Student: The target is a polymerase beta nucleotidyltransferase domain-containing protein from the Parcubacteria group: MLKFDKEKLNDFAKKADIKFAVLFGSRAVERVADESDFDIAVSLKNGKSIFDDLGKYSEMLENFAKIFSANEDKIDLTDLNNANILLRYEITKNGVLLFGDPQDYEELKSFSFRDYVDAKPLFDLEDKIIKKRLSFIKENLAV

The starting design is a 74-residue minibinder: NEDIKRAQEILPNPDLEEGLREFRELLERVKDDFLAAGQSELAKRFMKMMIKIVKQNGYSEEALEIAREIKAQV

Computed backbone of the complex, before any changes:
């Protein structure tokens, strides 16, 4: 179903010091329109961010485009090392591990789920507060 | 790469309009420098990266709008 050059990915990931590469979003759950982006979360070794170096970021865009035989505009890179709790859960919930140690990834998935569950009541409260503010603004604009 | 670090140093500034102006000026300067060097693809990639940094770190909607506005110029 999902087609990509696995050998090229493995070679690039080792050279680029990638710890994890995870496909997430619509393509990970096989709900794909041809125009859908490839949402790829990348964890670099040693806690580094993919956003620290434009040269490395550029190289990743180029290589993932080739790996998936896709236009570079369709590659959307996310920094897994600095993902917040919501984003990390979204990535790992249905994500497909493209590169990395499967045992380490299962550990990340477990922590991501636990962190999300522990934080969910706070997120739900924040959402209610935002909706109350928007409702207030809407009522005042009806004047 | 030093401009990337500076952008990330500016973004944690509070809601001050000075911080947003500094961010806009930095992004426009880097974009213009790449374009002047004939490196329009790097300018596009830089702006794409900056939008992701703003979005992923949850910085203000104003900062995101600035980055999107400047990217559209490329």
């Amino acid at each position: 179903m999902l087609k990509f050059d696995k050998e090229k990915l493995n070679d690039f990931a080792k050279k680029a010091d990638i710890k994890f590469a995870v496909l997430f979003g619509s393509r990970a759950v096989e709900r794909v329109a041809d125009e859908s982006d490839f949402d790829i979360a990348v964890s670099l070794k040693n806690g580094k961010s993919i956003f620290d170096d434009l040269g490395k970021y550029s190289e990743m865009l180029e290589n993932f485009a080739k790996i998936f035989s896709a236009n570079e505009d369709k590659i959307d890179l996310t920094d897994l090392n600095n993902a917040n709790i919501l984003l990390r859960y979204e990535i790992t919930k249905n994500g497909v591990l493209l590169f990395g140690d499967p045992q380490d990834y299962e550990e990340l998935k477990s922590f991501s789920f636990r962190d999300y569950v522990d934080a969910k009541p706070l997120f739900d409260l924040e959402d209610k507060i935002i909706k109350k503010r928007l409702s207030f603004i809407k009522e005042n604009l009806a004047v | 790469n030093e401009d990337i670090k500076r952008a990330q140093e500016i973004l944690p500034n509070p809601d001050l309009e000075e911080g947003l102006r500094e961010f806009r000026e930095l992004l426009e300067r880097v974009k213009d420098d790449f374009l002047a060097a004939g490196q329009s693809e790097l300018a596009k990639r830089f702006m794409k990266m900056m939008i992701k940094i703003v979005k992923q770190n949850g910085y203000s909607e104003e900062a995101l709008e600035i980055a999107r506005e400047i990217k559209a110029q490329v």

Where do they meet?

Tutor: Mostly along the binder's third helix. Its F46, M49 and I53 cover a hydrophobic patch formed by target F51, L54 and Y57. Binder R45 pairs with target E62 and E72, while binder K48, K52 and Q56 follow a target strand from I75 to D79. All structures and binding effects here are computed predictions, not measurements.

Student: With that as the parent, what do N1M and Q56F do together?

Tutor: The variant is predicted to bind far worse, so the parent stays. In the binder's opening loop, N1 hydrogen-bonds to target D53 and the backbone of L54. In helix 3, Q56 bonds to the backbone of target D79. Neither new side chain can donate a hydrogen bond, which may matter, but the variant cannot be placed reliably and the two effects cannot be separated.

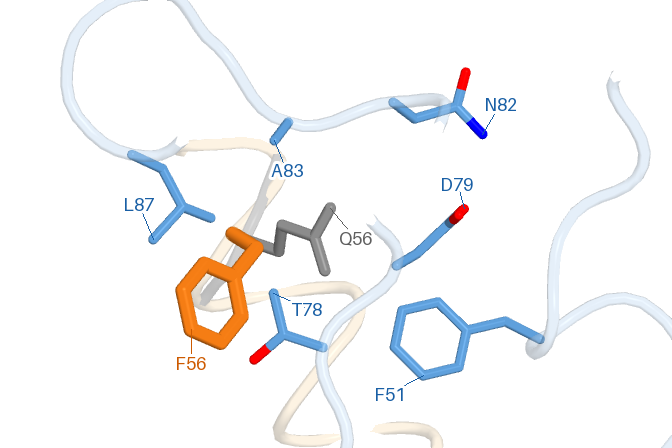
Q56F overlaid on the parent's pose near target F51, T78, D79 and L87, with the old side chain gray, the new one orange and target residues blue. Only one of the repeated predictions is pictured each time, with dashes for its possible hydrogen bonds; the discussion ignores those that don't recur across predictions.

Student: What about F46W, in helix 3?

Tutor: Predicted binding is about the same, and F46 stays. The phenylalanine rests against target L54, whereas tryptophan only grazes it, and binder I4 loses its own contact with L54. The larger ring seems to add no useful packing.

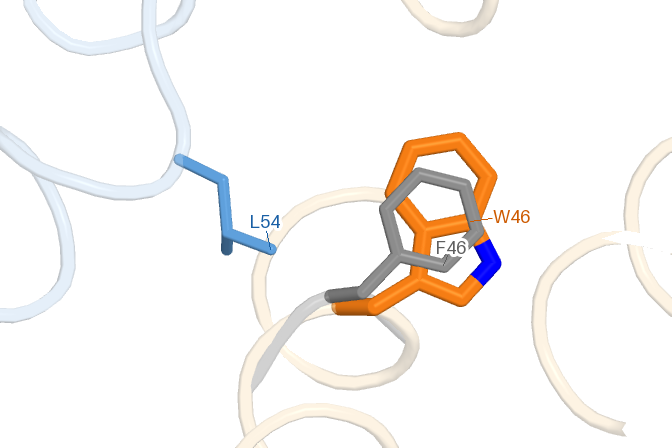
F46W beside target L54.

Student: And K52G, further along that helix?

Tutor: The modelled interaction is essentially unchanged, so the parent keeps K52. Lysine forms a salt bridge with target D76, hydrogen-bonds to T78 and lies against F51. Glycine merely brushes F51, and binder I4 again loses target L54. Perhaps the lysine's bonds only just repay the cost of taking its charge out of water.

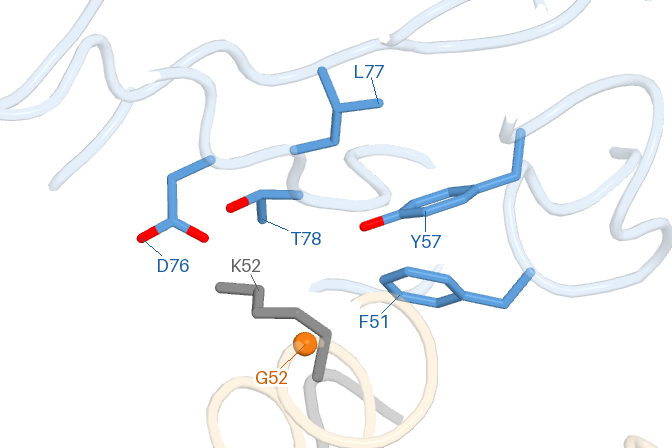
K52G with target F51, Y57, D76, L77 and T78.

Student: How does I53M with Q56K fare?

Tutor: The calculation strongly disfavors it, and neither substitution is kept. In the parent, these helix 3 residues sit side by side, I53 against target F51 and Q56 against D79 and L87. A lysine near an aspartate sounds attractive, but no dependable arrangement emerges to show such a pairing. Either substitution could be responsible.

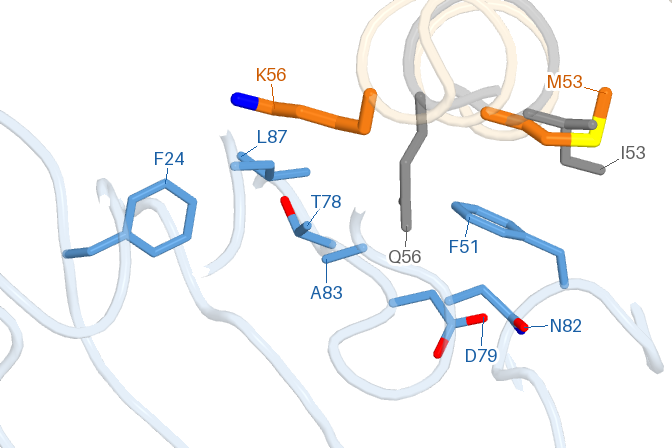
I53M and Q56K near target F51, T78, D79 and L87.

Student: What happens with N1S alone?

Tutor: The modelled interaction gets stronger, and this variant becomes the parent. Asparagine's hydrogen bonds to target D53 and L54 disappear, leaving serine in faint contact with target D52. The contacts don't explain the gain, though they suggest that those bonds at the binder's tip are dispensable.

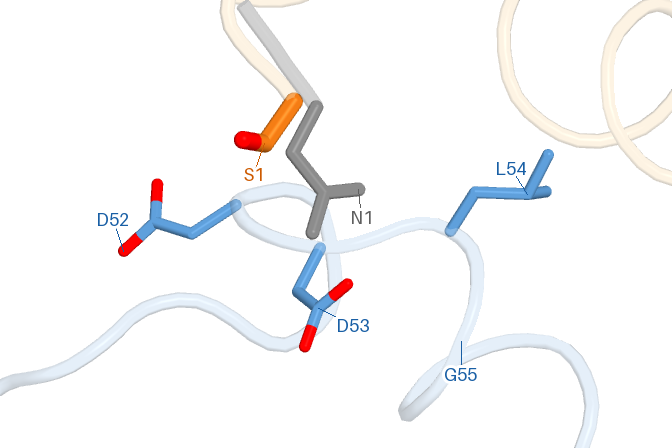
N1S near target D52, D53, L54 and G55.

Student: What does E41L do on that background?

Tutor: It gives a better predicted binder and is carried forward with N1S. This helix 3 glutamate has no consistent partner in the parent, although it lies near target E72 in the starting design. Leucine only skims E72. Removing a negative charge beside an acidic surface is therefore a likelier explanation than new packing.

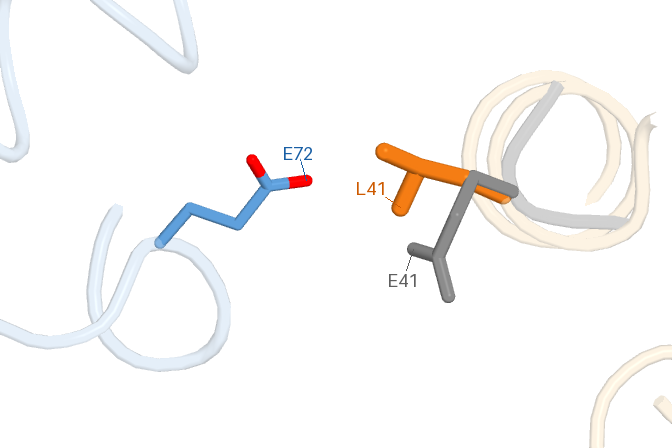
E41L beside target E72.

Student: And K52D with K55S, both in helix 3?

Tutor: The pair is favored by the calculation, and both join the parent. Binder D52 gives up lysine's bonds to target D76 and T78, but hydrogen-bonds to Y57 and the backbone of L77 while still touching F51. Binder K48 gains contacts with target Y57 and D73, while binder R45 loses packing against L61 and E62. A short hydrogen-bond acceptor apparently fits well enough to offset the like charge of nearby D76. Position 55 has no lasting target contact before or after.

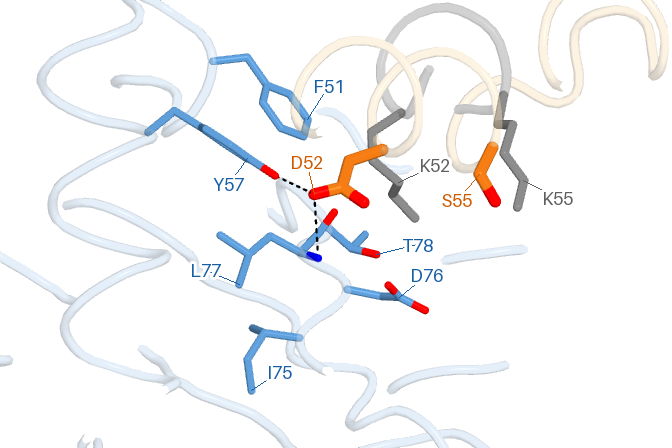
K52D and K55S with target F51, Y57 and I75 through T78.

Student: How about F34L together with Q56N?

Tutor: That variant is predicted to bind worse and is set aside. In helix 2, F34 reaches target L54, but the smaller leucine does not. Binder N56 keeps the bond to the target's D79 backbone and adds bonds to L77 and T78, yet loses glutamine's packing against D79 and L87. Lost packing at either position may outweigh the added hydrogen bonds.

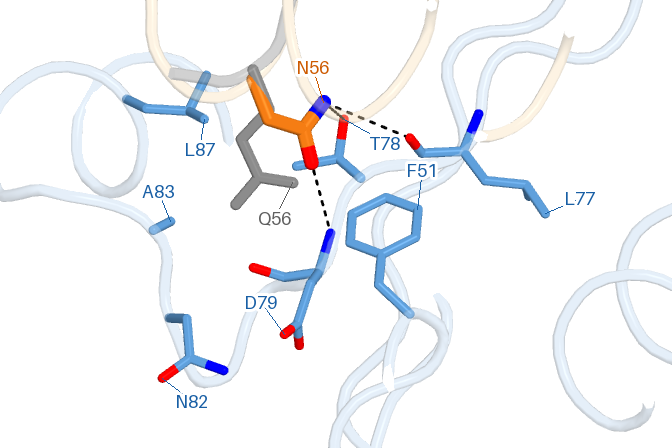
Q56N among target F51, L77, T78, D79 and L87.

Student: What is the effect of I4R, in helix 1?

Tutor: The modelled interaction gets weaker, so I4 stays. Isoleucine leans on target D53, whereas arginine finds no stable partner, and the salt bridge from binder R45 to target E62 also goes. Adding positive charge near an acidic loop does not guarantee an ion pair.

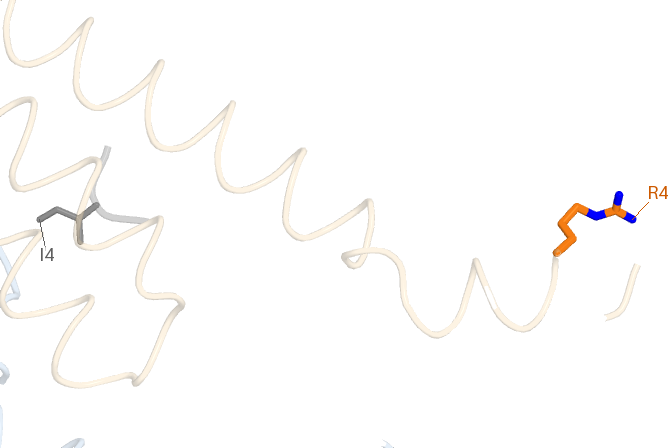
I4R with the parent overlaid on the variant's pose and no target residue near enough to draw.

Student: And S1M with D52Q?

Tutor: It is a poorer predicted binder, and the parent stands. Binder position 1 only skims the target either way. Glutamine at 52 retains target F51 but loses the hydrogen bonds to Y57 and L77. Binder K48 also loses Y57 and D73, although R45 regains L61 and E62. This points to position 52, without ruling out an effect of S1M.

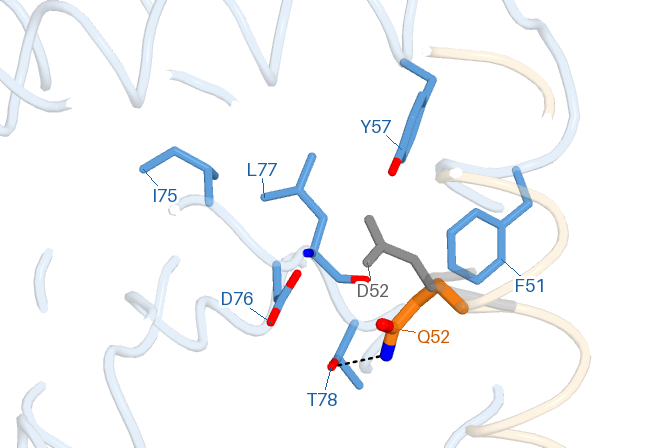
D52Q with target F51, Y57 and I75 through T78.

Student: What about K48L and M49R, in the middle of helix 3?

Tutor: Predicted binding is much worse, and both are dropped. In the parent, K48 forms a salt bridge with target D76 and bonds to the I75 backbone, while M49 nestles among F51, L54 and Y57. The variant has no trustworthy pose. Plausibly, it suffers from removing a charge where the target is polar, adding one where it is hydrophobic, or both.

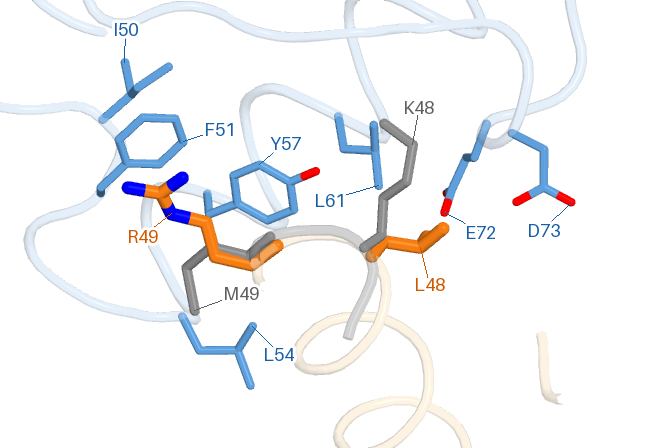
K48L and M49R overlaid on the parent's pose near target F51, L54, Y57, L61 and D73.

Student: How do I53V and Q56E turn out?

Tutor: They are heavily disfavored by the calculation and are not kept. Valine shortens the side chain that meets target F51. Glutamate replaces an amide lying against T78, D79 and L87 with a charge that D79 might repel. Both explanations are tentative, since the variant's position on the target is uncertain.

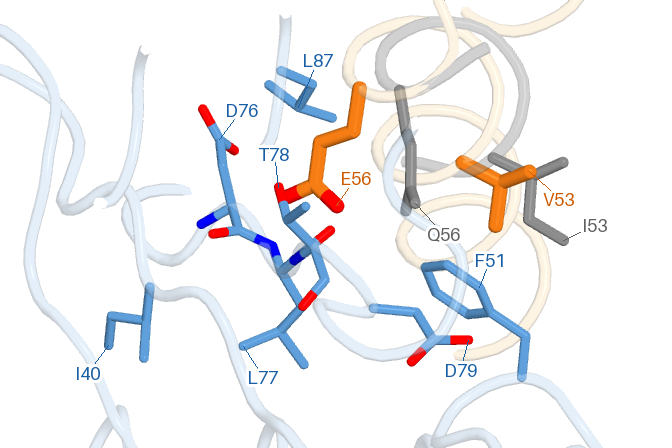
I53V and Q56E overlaid on the parent's pose near target F51, T78, D79 and L87.

Student: What does S60P do, in the loop after helix 3?

Tutor: It weakens the modelled interaction, so serine stays. Neither residue has a regular contact with the target, yet binder R45 loses its salt bridge to E62, and binder Q56 its packing against D79. Proline restricts the backbone, so it may shift how the neighboring helix sits.

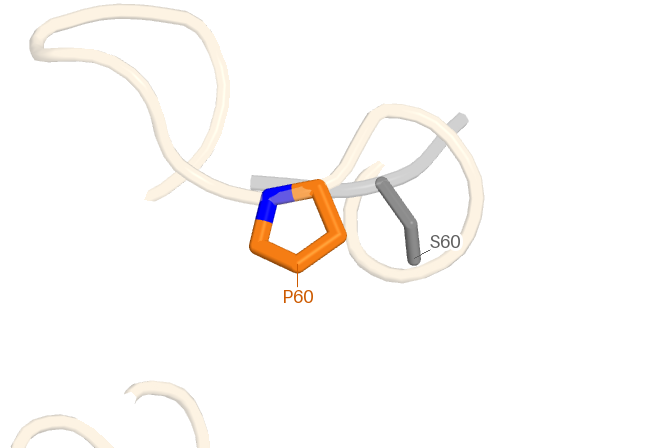
S60P, with no target residue close enough to show.

Student: And K48R combined with D52K?

Tutor: This variant is predicted to bind worse, leaving the parent in place. Binder R48 forms a salt bridge with target D73, as does binder K44, and K52 pairs with target D76. However, positions 48 and 52 both lose target Y57, the bond to L77 goes, and binder K71 no longer pairs with D73. The new ion pairs apparently do not compensate.

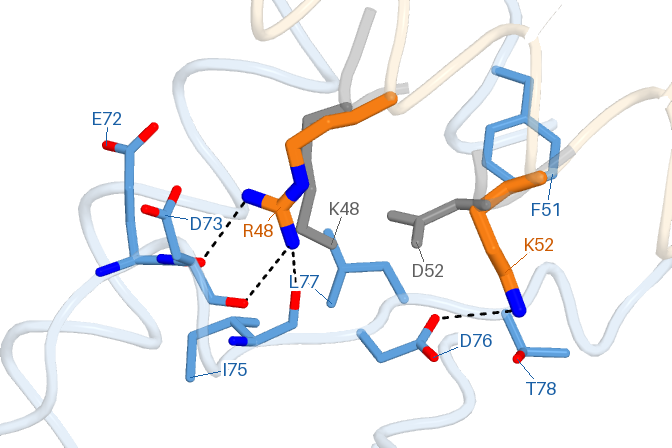
K48R and D52K near target F51, E72, D73, I75 and D76.

Student: What comes of D52V with Q56L?

Tutor: A far poorer predicted binder, which is not carried forward. The parent's D52 and Q56 hydrogen-bond to the target backbone at L77 and D79, which valine and leucine side chains cannot do. Covering those polar groups without partners could be costly, but there is no reliable complex to inspect.

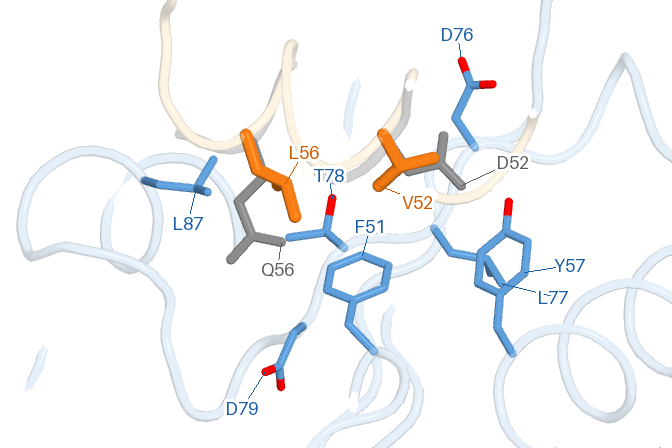
D52V and Q56L overlaid on the parent's pose near target F51, Y57, L77, D79 and L87.

Student: And D52K by itself?

Tutor: The calculation disfavors it, so D52 stays. Lysine recovers its bonds to target D76 and T78 but gives up those to Y57 and L77, and binder K48 again loses Y57 and D73. Because S55 is retained, this isolates position 52 and supports aspartate as the useful part of the earlier K52D and K55S pair.

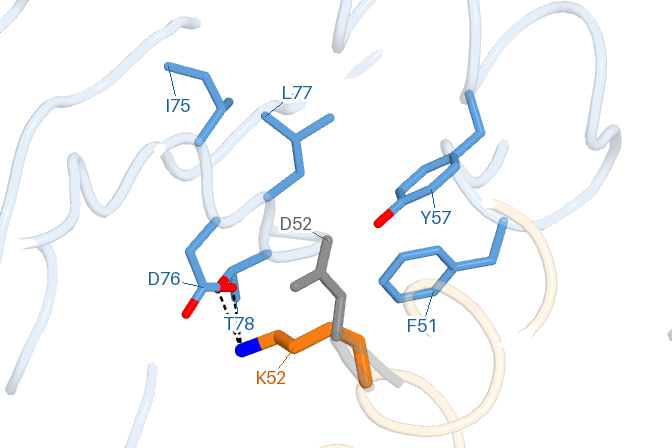
D52K with target F51, Y57 and I75 through T78.

Student: Which design ranks highest overall?

Tutor: The one carrying N1S, E41L, K52D and K55S, which has a confidently modelled interface and is predicted to bind far better than the start: SEDIKRAQEILPNPDLEEGLREFRELLERVKDDFLAAGQSLLAKRFMKMMIDIVSQNGYSEEALEIAREIKAQV

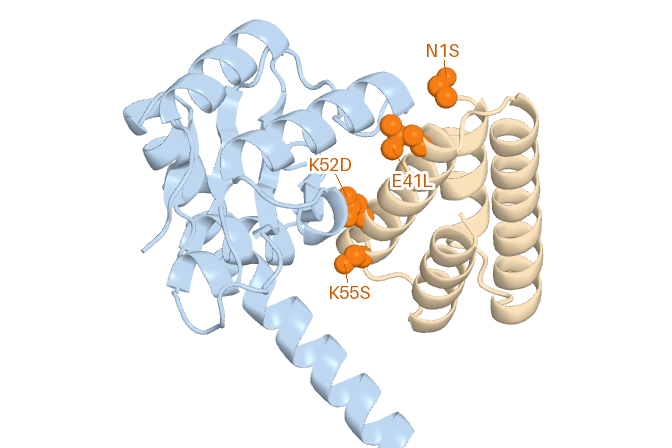
The whole final complex, with the target pale blue, the binder pale orange and side chains that differ from the start as orange spheres.

Student: So what does this target want from a binder?

Tutor: The predictions favor a helix that covers the hydrophobic patch and hydrogen-bonds to the adjacent strand. Binder F34, L42, F46, M49 and I53 supply nonpolar packing around target F51, L54 and Y57, with no gain from tryptophan at 46. Binder R45, K48 and K71 supply positive partners for the target's acids. At 52, aspartate is preferred to lysine, probably for its bonds to target Y57 and L77. Glutamine is the safest choice at 56, where every replacement fares worse, though always alongside another substitution. At the edges, the calculation favors serine at 1, isoleucine at 4 and leucine over glutamate at 41.

The predictions argue against proline at 60, against swapping the charged and hydrophobic roles of 48 and 49, and against making both 52 and 56 nonpolar. They also discourage adding positive charge simply because the site is acidic: how a side chain fits its partners appears to matter more.